Reshaping a minibinder for shikimate kinase

The target is shikimate kinase from Chlorobiales: MKHHSLIFLTGFSGSGKSTIGPLLANSLGFEFIDLDREIELTAGKSINRIFAEDGEAAFRSLELRTLEKIGQQERMVVSLGGGVLENDRCFELIRSHGTLIYLKSSPEILTLRLQHKTDRPLLKGPDGRKLTREEIQQRIAELLKKREPRYLKADLVLFTDSKKIGASVEELTRKIERHIRRASKNNTNEK

The starting design is a helical minibinder of 63 residues: MSELYRRARRRLWRRLGRAIDRNDKEGFYEILEEARELVEKFGNNEEFKKLRRQLVELVERQL

A model of the two together, with the target as the first chain:
């Protein structure tokens, strides 16, 4: 059953999830959870170490189990990892249990936010050389083309290129509160 | 008290949102001080501790 007060945030790296998430949760009076942090707490080690020591299949199994527990919650904002919706079972769980919000940024803006992050495999060529800004933007555009069809199935899409974060959170808070009121079986005709 | 706490919490987080939009670093320090006062005024329970921790983490990310 879909919980109207269970909110999932998705979007590409650099879209503002880690800033908008806590602001939104606290503006609603909800809890905030970062899914990747919850996975790390459960495993007792970083995601990088989970991959290196236990493998991708172990990470994906833990990711799904963690989402299954979160799917039983309410009054919560959950920030999702960038690739989580590519897993069919995770996608189905998220769509059936909560409200999905896509924080959309253009490849141009994502490139500006990400181009100086030297520790990202996305920003390196096959030979380890630094990619040009144009090459980074093309890679981001290609990844978005692959991922965005599922992002666009979100219940709400917020375009974040030119919007201020605080103003965006205020808008989302009003929309979510209205959505929750309309979905409530205890909604009354208050005049 | 619960109503007073909710009003103070929303005001504090709205101020943080505006400080982020304006890149107001002095505002970040003022918000952290107000968060400390809020915890002192409404008691020292686990909900207030979680709130303060989330706020501090977010403010430090902006600095």
């Amino acid at each position: 059953m879909k919980h109207h007060s269970l909110i999932f945030l998705t979007g590409f790296s650099g879209s503002g999830k880690s800033t908008i998430g806590p602001l939104l949760a606290n503006s609603l009076g909800f809890e905030f959870i970062d899914l990747d942090r919850e996975i790390e707490l459960t495993a007792g080690k970083s995601i990088n170490r989970i991959f290196a020591e236990d493998g991708e299949a172990a990470f994906r199994s833990l990711e799904l189990r963690t989402l299954e527990k979160i799917g039983q919650q309410e009054r919560m904002v959950v920030s999702l990892g960038g690739g989580v919706l590519e897993n069919d079972r995770c996608f189905e769980l998220i769509r059936s249990h909560g409200t999905l919000i896509y924080l959309k940024s253009s490849p141009e803006i994502l490139t500006l936010r990400l181009q100086h992050k030297t520790d990202r495999p996305l920003l390196k060529g096959p030979d380890g050389r630094k990619l040009t800004r144009e090459e980074i933007q093309q890679r981001i555009a290609e990844l978005l083309k692959k991922r965005e069809p599922r992002y666009l199935k979100a219940d709400l899409v917020l375009f974040t290129d030119s919007k201020k974060i605080g103003a965006s959170v205020e808008e989302l808070t009003r929309k979510i509160e209205r959505h929750i009121r309309r979905a409530s079986k205890n909604n009354t005709n208050e005049k | 008290m619960s109503e007073l706490y909710r009003r103070a919490r929303r005001r504090l987080w709205r101020r943080l949102g505006r400080a982020i939009d304006r890149n107001d670093k002095e505002g970040f320090y003022e918000i952290l001080e107000e968060a400390r006062e809020l915890v002192e005024k409404f008691g020292n329970n686990e909900e207030f501790k979680k709130l303060r921790r989330q706020l501090v983490e977010l403010v430090e990310r902006q600095l």

The site spans the target's helical stretch around Leu23 to Leu28, the loop at Gly29 and Phe30, and a second helix running from Ile165 through Glu177. The binder meets it with helices 1 and 3. All structures and binding effects here are computed, and only experiments could confirm them. Each step alters the template, meaning the best design so far.

What does G17V do in helix 1? The swap is predicted to be tolerated, and the template stays. The binder's Gly17 only grazes target Leu23 and Gly166, whereas valine packs against both and Val169. The pose also shifts, and lost contacts, including the hydrogen bond from binder Gln54 to target Asn26, may offset the gain.

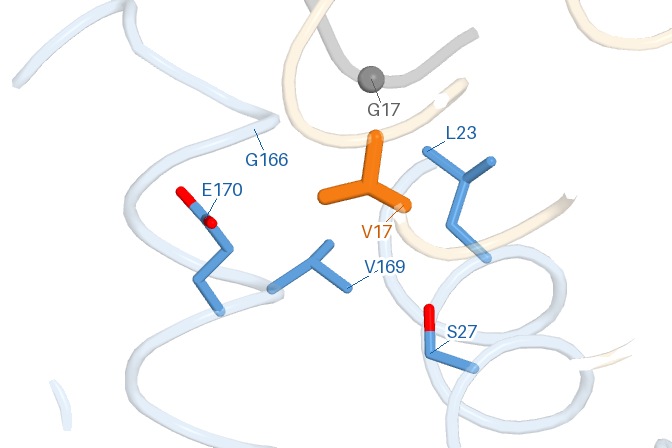
G17V near target Leu23, Gly166 and Val169, with the old residue gray, the new one orange and the target's residues blue. Only one of the repeated predictions is pictured each time, with dashes for its possible hydrogen bonds; the text follows the consensus of the predictions, so the two can differ.

How does R10M+D21E fare? It is expected to reduce affinity. The binder's Arg10 hydrogen-bonds to the backbone of target Ser27 and forms a salt bridge with Glu177, and methionine does neither. Binder Asp21 hydrogen-bonds to the backbone of target Ile165, Gly166 and Ala167, while the longer glutamate holds only Gly166. Either loss could be responsible.

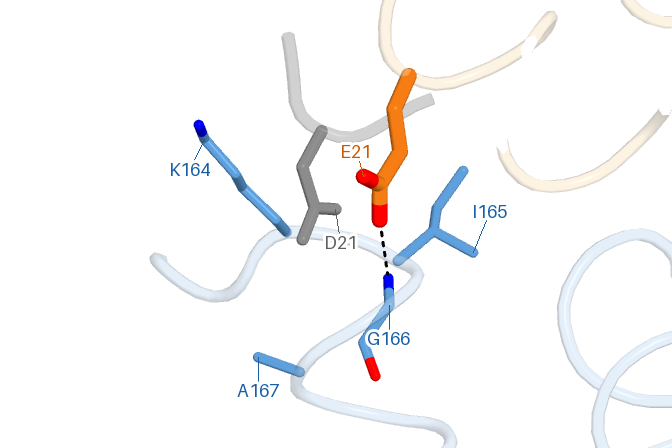
D21E beside target Lys164, Ile165, Gly166 and Ala167.

Does R61Y, in helix 3, change anything? Predicted affinity stays about level, so the template is unchanged. The binder's Arg61 rests on target Ser18 and hydrogen-bonds to its backbone, while tyrosine merely brushes Thr19. The arginine's contact appears dispensable.

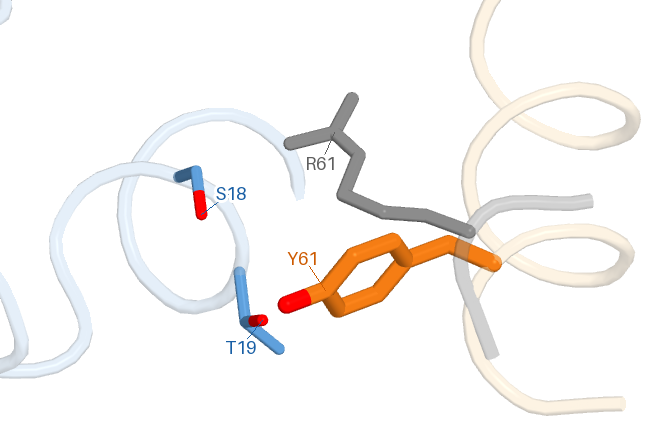
R61Y near target Ser18 and Thr19.

What about D21E+Q54L? This pair is predicted to be severely damaging, leaving no reliable pose. It alters the binder's Asp21 and removes the amide that Gln54 offers to target Asn26. Glutamate at 21 features in both setbacks so far, which casts suspicion on it without isolating it.

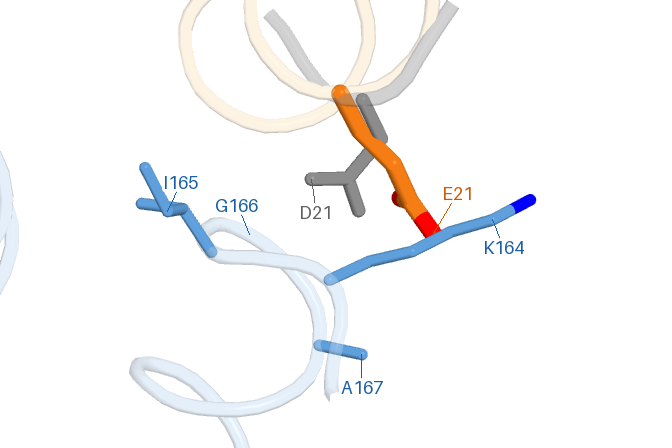
D21E, with the variant overlaid on the earlier pose, beside target Lys164 to Ala167.

How does the complex respond to R10F+K50E? The swaps are predicted to destabilize it. The binder's Phe10 gives up arginine's hydrogen bond and salt bridge for a glancing touch on target Ser27. Binder Lys50 lies at the edge of target Glu31, and a like-charged glutamate makes no lasting contact. Their separate costs are unknown.

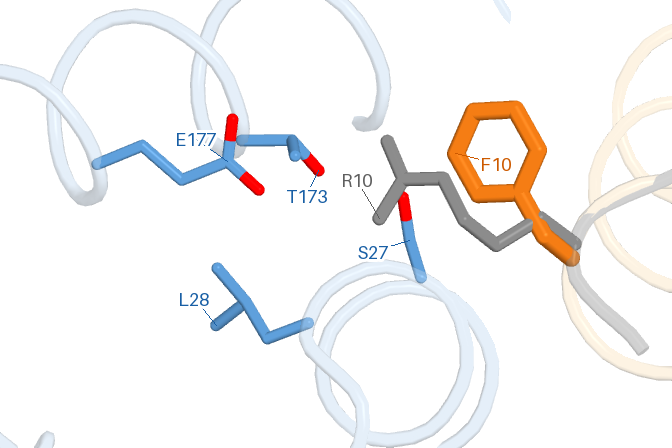
R10F near target Ser27, Leu28, Thr173 and Glu177.

And R9F? It is predicted to be tolerated, and the template stands. The binder's Arg9 only skims target Asn26, Gly29 and Phe30 at this stage, so little seems lost when phenylalanine makes no stable contact. Binder Trp13 picks up a hydrogen bond to Asn26 as Gln54 loses its own.

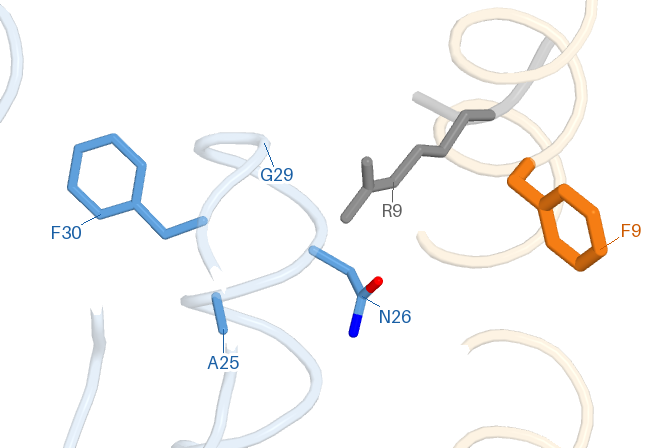
R9F near target Ala25, Asn26, Gly29 and Phe30.

What comes of R10I? This swap is expected to enhance affinity and becomes the template. The binder's Ile10 packs against target Ser27, Leu28 and Gly29, while binder Arg14 takes over the bond to the Ser27 backbone and the salt bridge with Glu177. The likely benefit is added nonpolar packing with the polar links preserved, a combination not seen with methionine or phenylalanine.

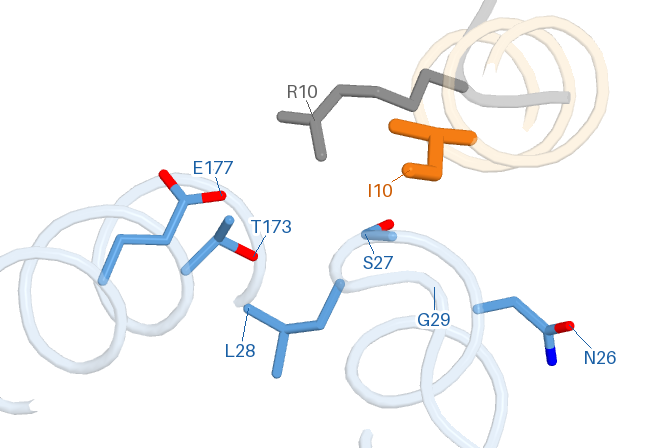
R10I beside target Asn26 to Gly29, Thr173 and Glu177.

Where does I10L+K50R lead? It is predicted to be damaging. At binder position 50, arginine keeps the salt bridge that lysine now makes with target Glu31. Leu10, however, packs only on target Ser27, and binder Arg14 loses its links to Ser27 and Glu177. Isoleucine's branching close to the backbone may fit better here, though the paired swap leaves that unproven.

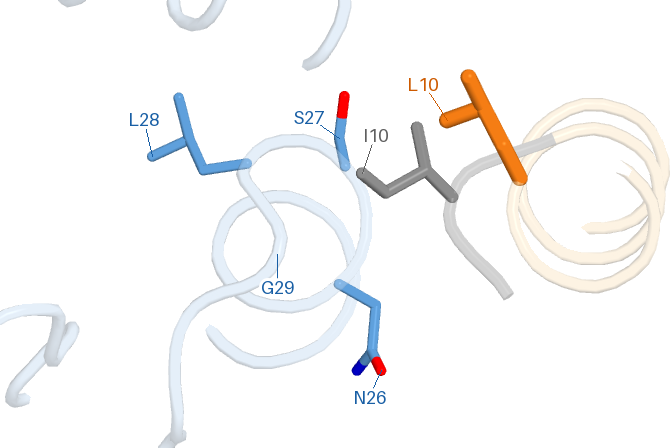
I10L beside target Asn26, Ser27, Leu28 and Gly29.

What is the effect of W13V+L58W? The complex is predicted to be strongly destabilized, with no dependable pose. In the template, binder Trp13 covers target Pro22, Leu23 and Asn26, and binder Leu58 lies against Thr19 and Leu23. Valine may leave a gap, tryptophan at 58 may crowd the surface, or both.

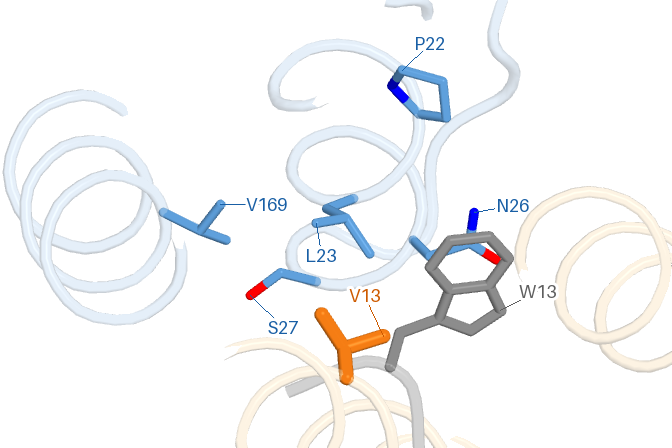
W13V near target Pro22, Leu23, Asn26, Ser27 and Val169.

Does L16A matter? Little change in affinity is predicted, and the swap is not carried forward. The binder's Leu16 packs on target Leu23, which alanine no longer holds. That contact seems optional, perhaps helped by binder Gln62 gaining packing and a hydrogen bond at target Thr19.

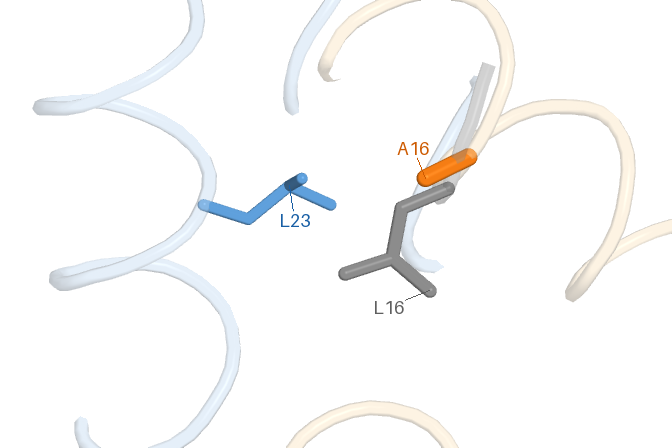
L16A beside target Leu23.

How does E46P+L58F turn out? The pair is predicted to be advantageous, and both swaps enter the template. The binder's Phe58 keeps leucine's packing on target Thr19 and Leu23 and adds Pro22, whose ring suits an aromatic partner. Binder position 46 has no regular target contact before or after, so phenylalanine is the more visible explanation, although proline could act through the fold. The bond from binder Gln54 to target Asn26 disappears.

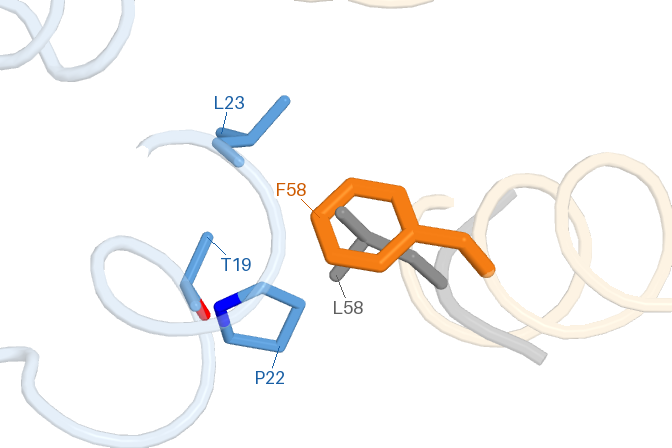
L58F beside target Thr19, Pro22 and Leu23.

What happens with L16R? It is expected to reduce affinity sharply, and no credible pose emerges. The binder's Leu16 lies against the nonpolar target Leu23. Since alanine is tolerated there, the trouble is probably the arrival of a long, charged side chain more than the loss of leucine.

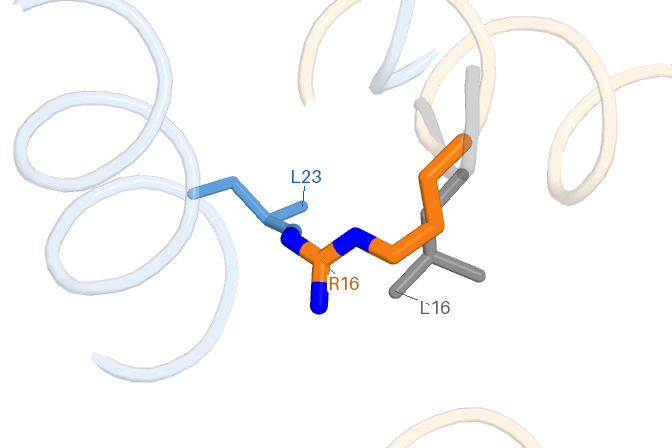
L16R beside target Leu23.

What does W13Y+F58L bring? A large loss of stability is predicted for the complex. The binder's Tyr13 still packs on target Leu23 and Asn26, while Leu58 only skirts Ser18, Thr19 and Pro22. Earlier templates manage with leucine at 58, so tyrosine's smaller ring may share the blame, but its contacts alone do not explain the drop.

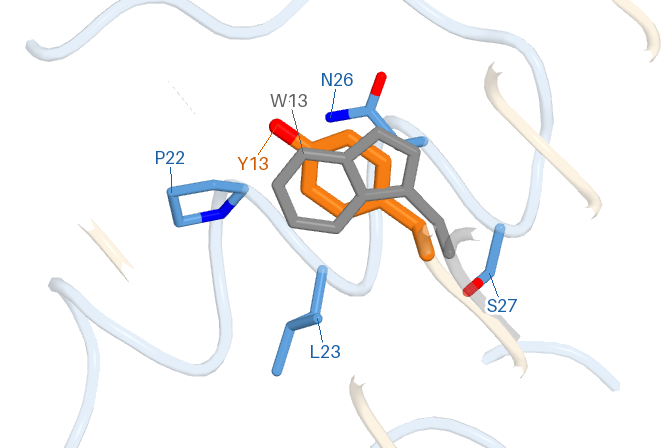
W13Y near target Pro22, Leu23, Asn26 and Ser27.

How about D21W? This swap is predicted to be highly damaging. The binder's Trp21 packs on target Gly166 and Ala167 but loses all of aspartate's backbone hydrogen bonds. The first turn of a helix exposes backbone NH groups, and a short carboxylate is well suited to capping them. That would explain why tryptophan is a poor substitute, and it also fits the results with glutamate.

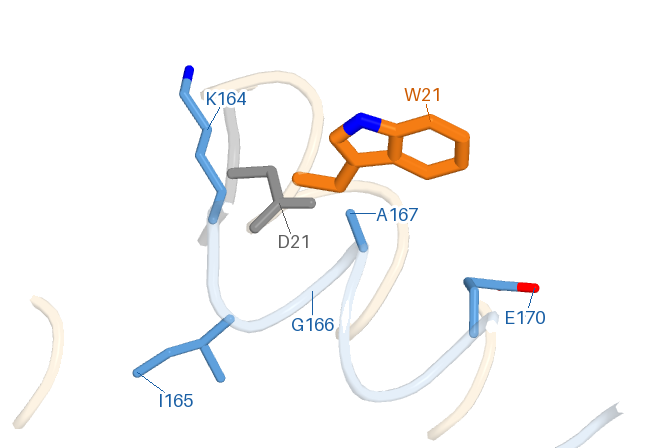
D21W beside target Lys164 to Ala167 and Glu170.

What follows from S2Y+G17L? Together they are predicted to stabilize the complex, and both join the template. The binder's Leu17 packs against target Leu23, Gly166, Val169 and Glu170, while position 2 makes no persistent contact. Leucine reaches farther than valine and plausibly fills this space better, though it is not tested alone. The gain comes despite binder Arg18 losing a salt bridge to target Glu170 and Phe58 leaving target Thr19.

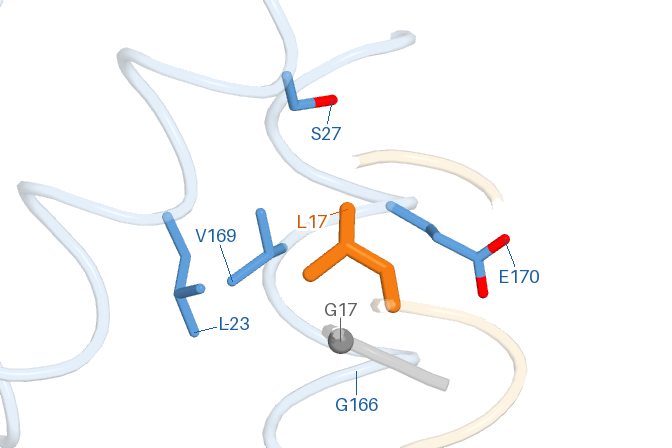
G17L among target Leu23, Ser27, Gly166, Val169 and Glu170.

Does I20L+L32I make a difference? The pair is predicted to be neutral and is not kept. The binder's Ile20 lightly touches target Leu23 and Gly166, and leucine packs on Ile165 instead. Binder position 32, in helix 2, has no sustained target contact in either form. Both swaps keep size and nonpolar character, which may be why so little changes.

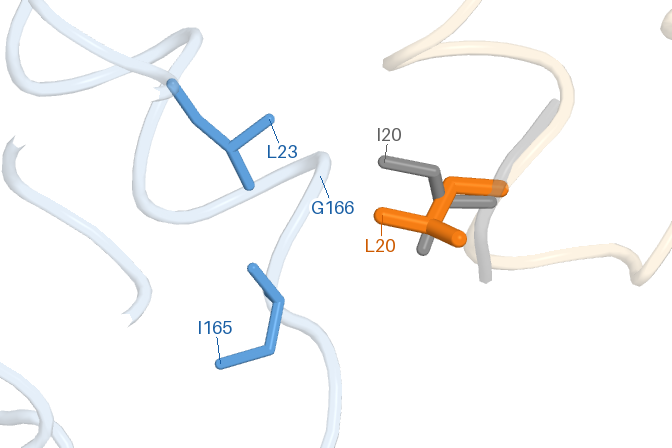
I20L near target Leu23, Ile165 and Gly166.

What results from R9Q+W13L? Affinity is expected to fall steeply, with no trustworthy pose. By now the binder's Arg9 hydrogen-bonds to target Asn26 and the backbone of Gly29 and Phe30, so it has more to lose than before. Glutamine is shorter, and leucine lacks the broad face that binder Trp13 lays on target Leu23 and Asn26. Both could contribute.

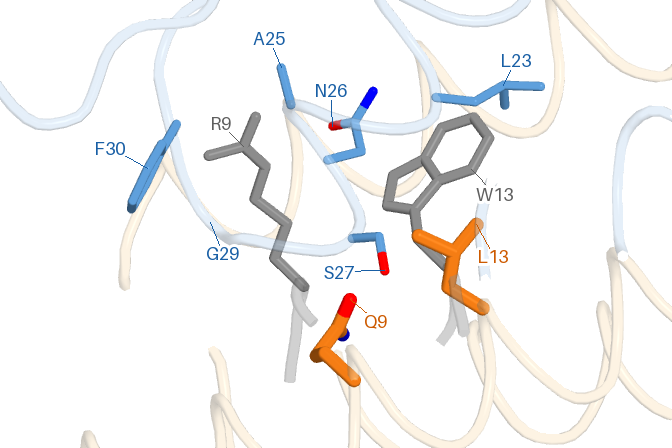
R9Q+W13L near target Leu23, Ala25, Asn26, Ser27, Gly29 and Phe30.

The best design overall carries S2Y+R10I+G17L+E46P+L58F. It is predicted to be far better than the start, and its interface is modelled with confidence: MYELYRRARIRLWRRLLRAIDRNDKEGFYEILEEARELVEKFGNNPEFKKLRRQLVEFVERQL

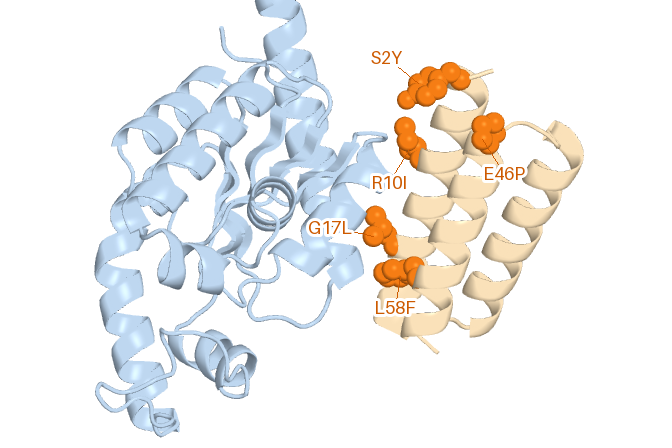
The final complex, with the target pale blue, the binder pale orange and the side chains that differ from the start as orange spheres.

For this target, the predictions favor a nonpolar patch around its Leu23, made from binder Trp13, Leu17 and Phe58, with Leu17 also reaching the target helix at Gly166 and Val169. Beside the patch they favor isoleucine at binder position 10, against target Leu28 and Gly29. Polar residues secure the edges: binder Asp21 caps the target backbone from Ile165 to Ala167, Arg14 engages Ser27 and Glu177, and Arg9 meets Asn26 and the following loop.

Binder positions 20 and 61 appear more forgiving, and position 16 accepts alanine. The predictions argue against arginine at 16 and against exchanging Asp21 for a longer or bulkier residue. They also favor keeping Trp13, since every variant that replaces it fares much worse, although always alongside another swap.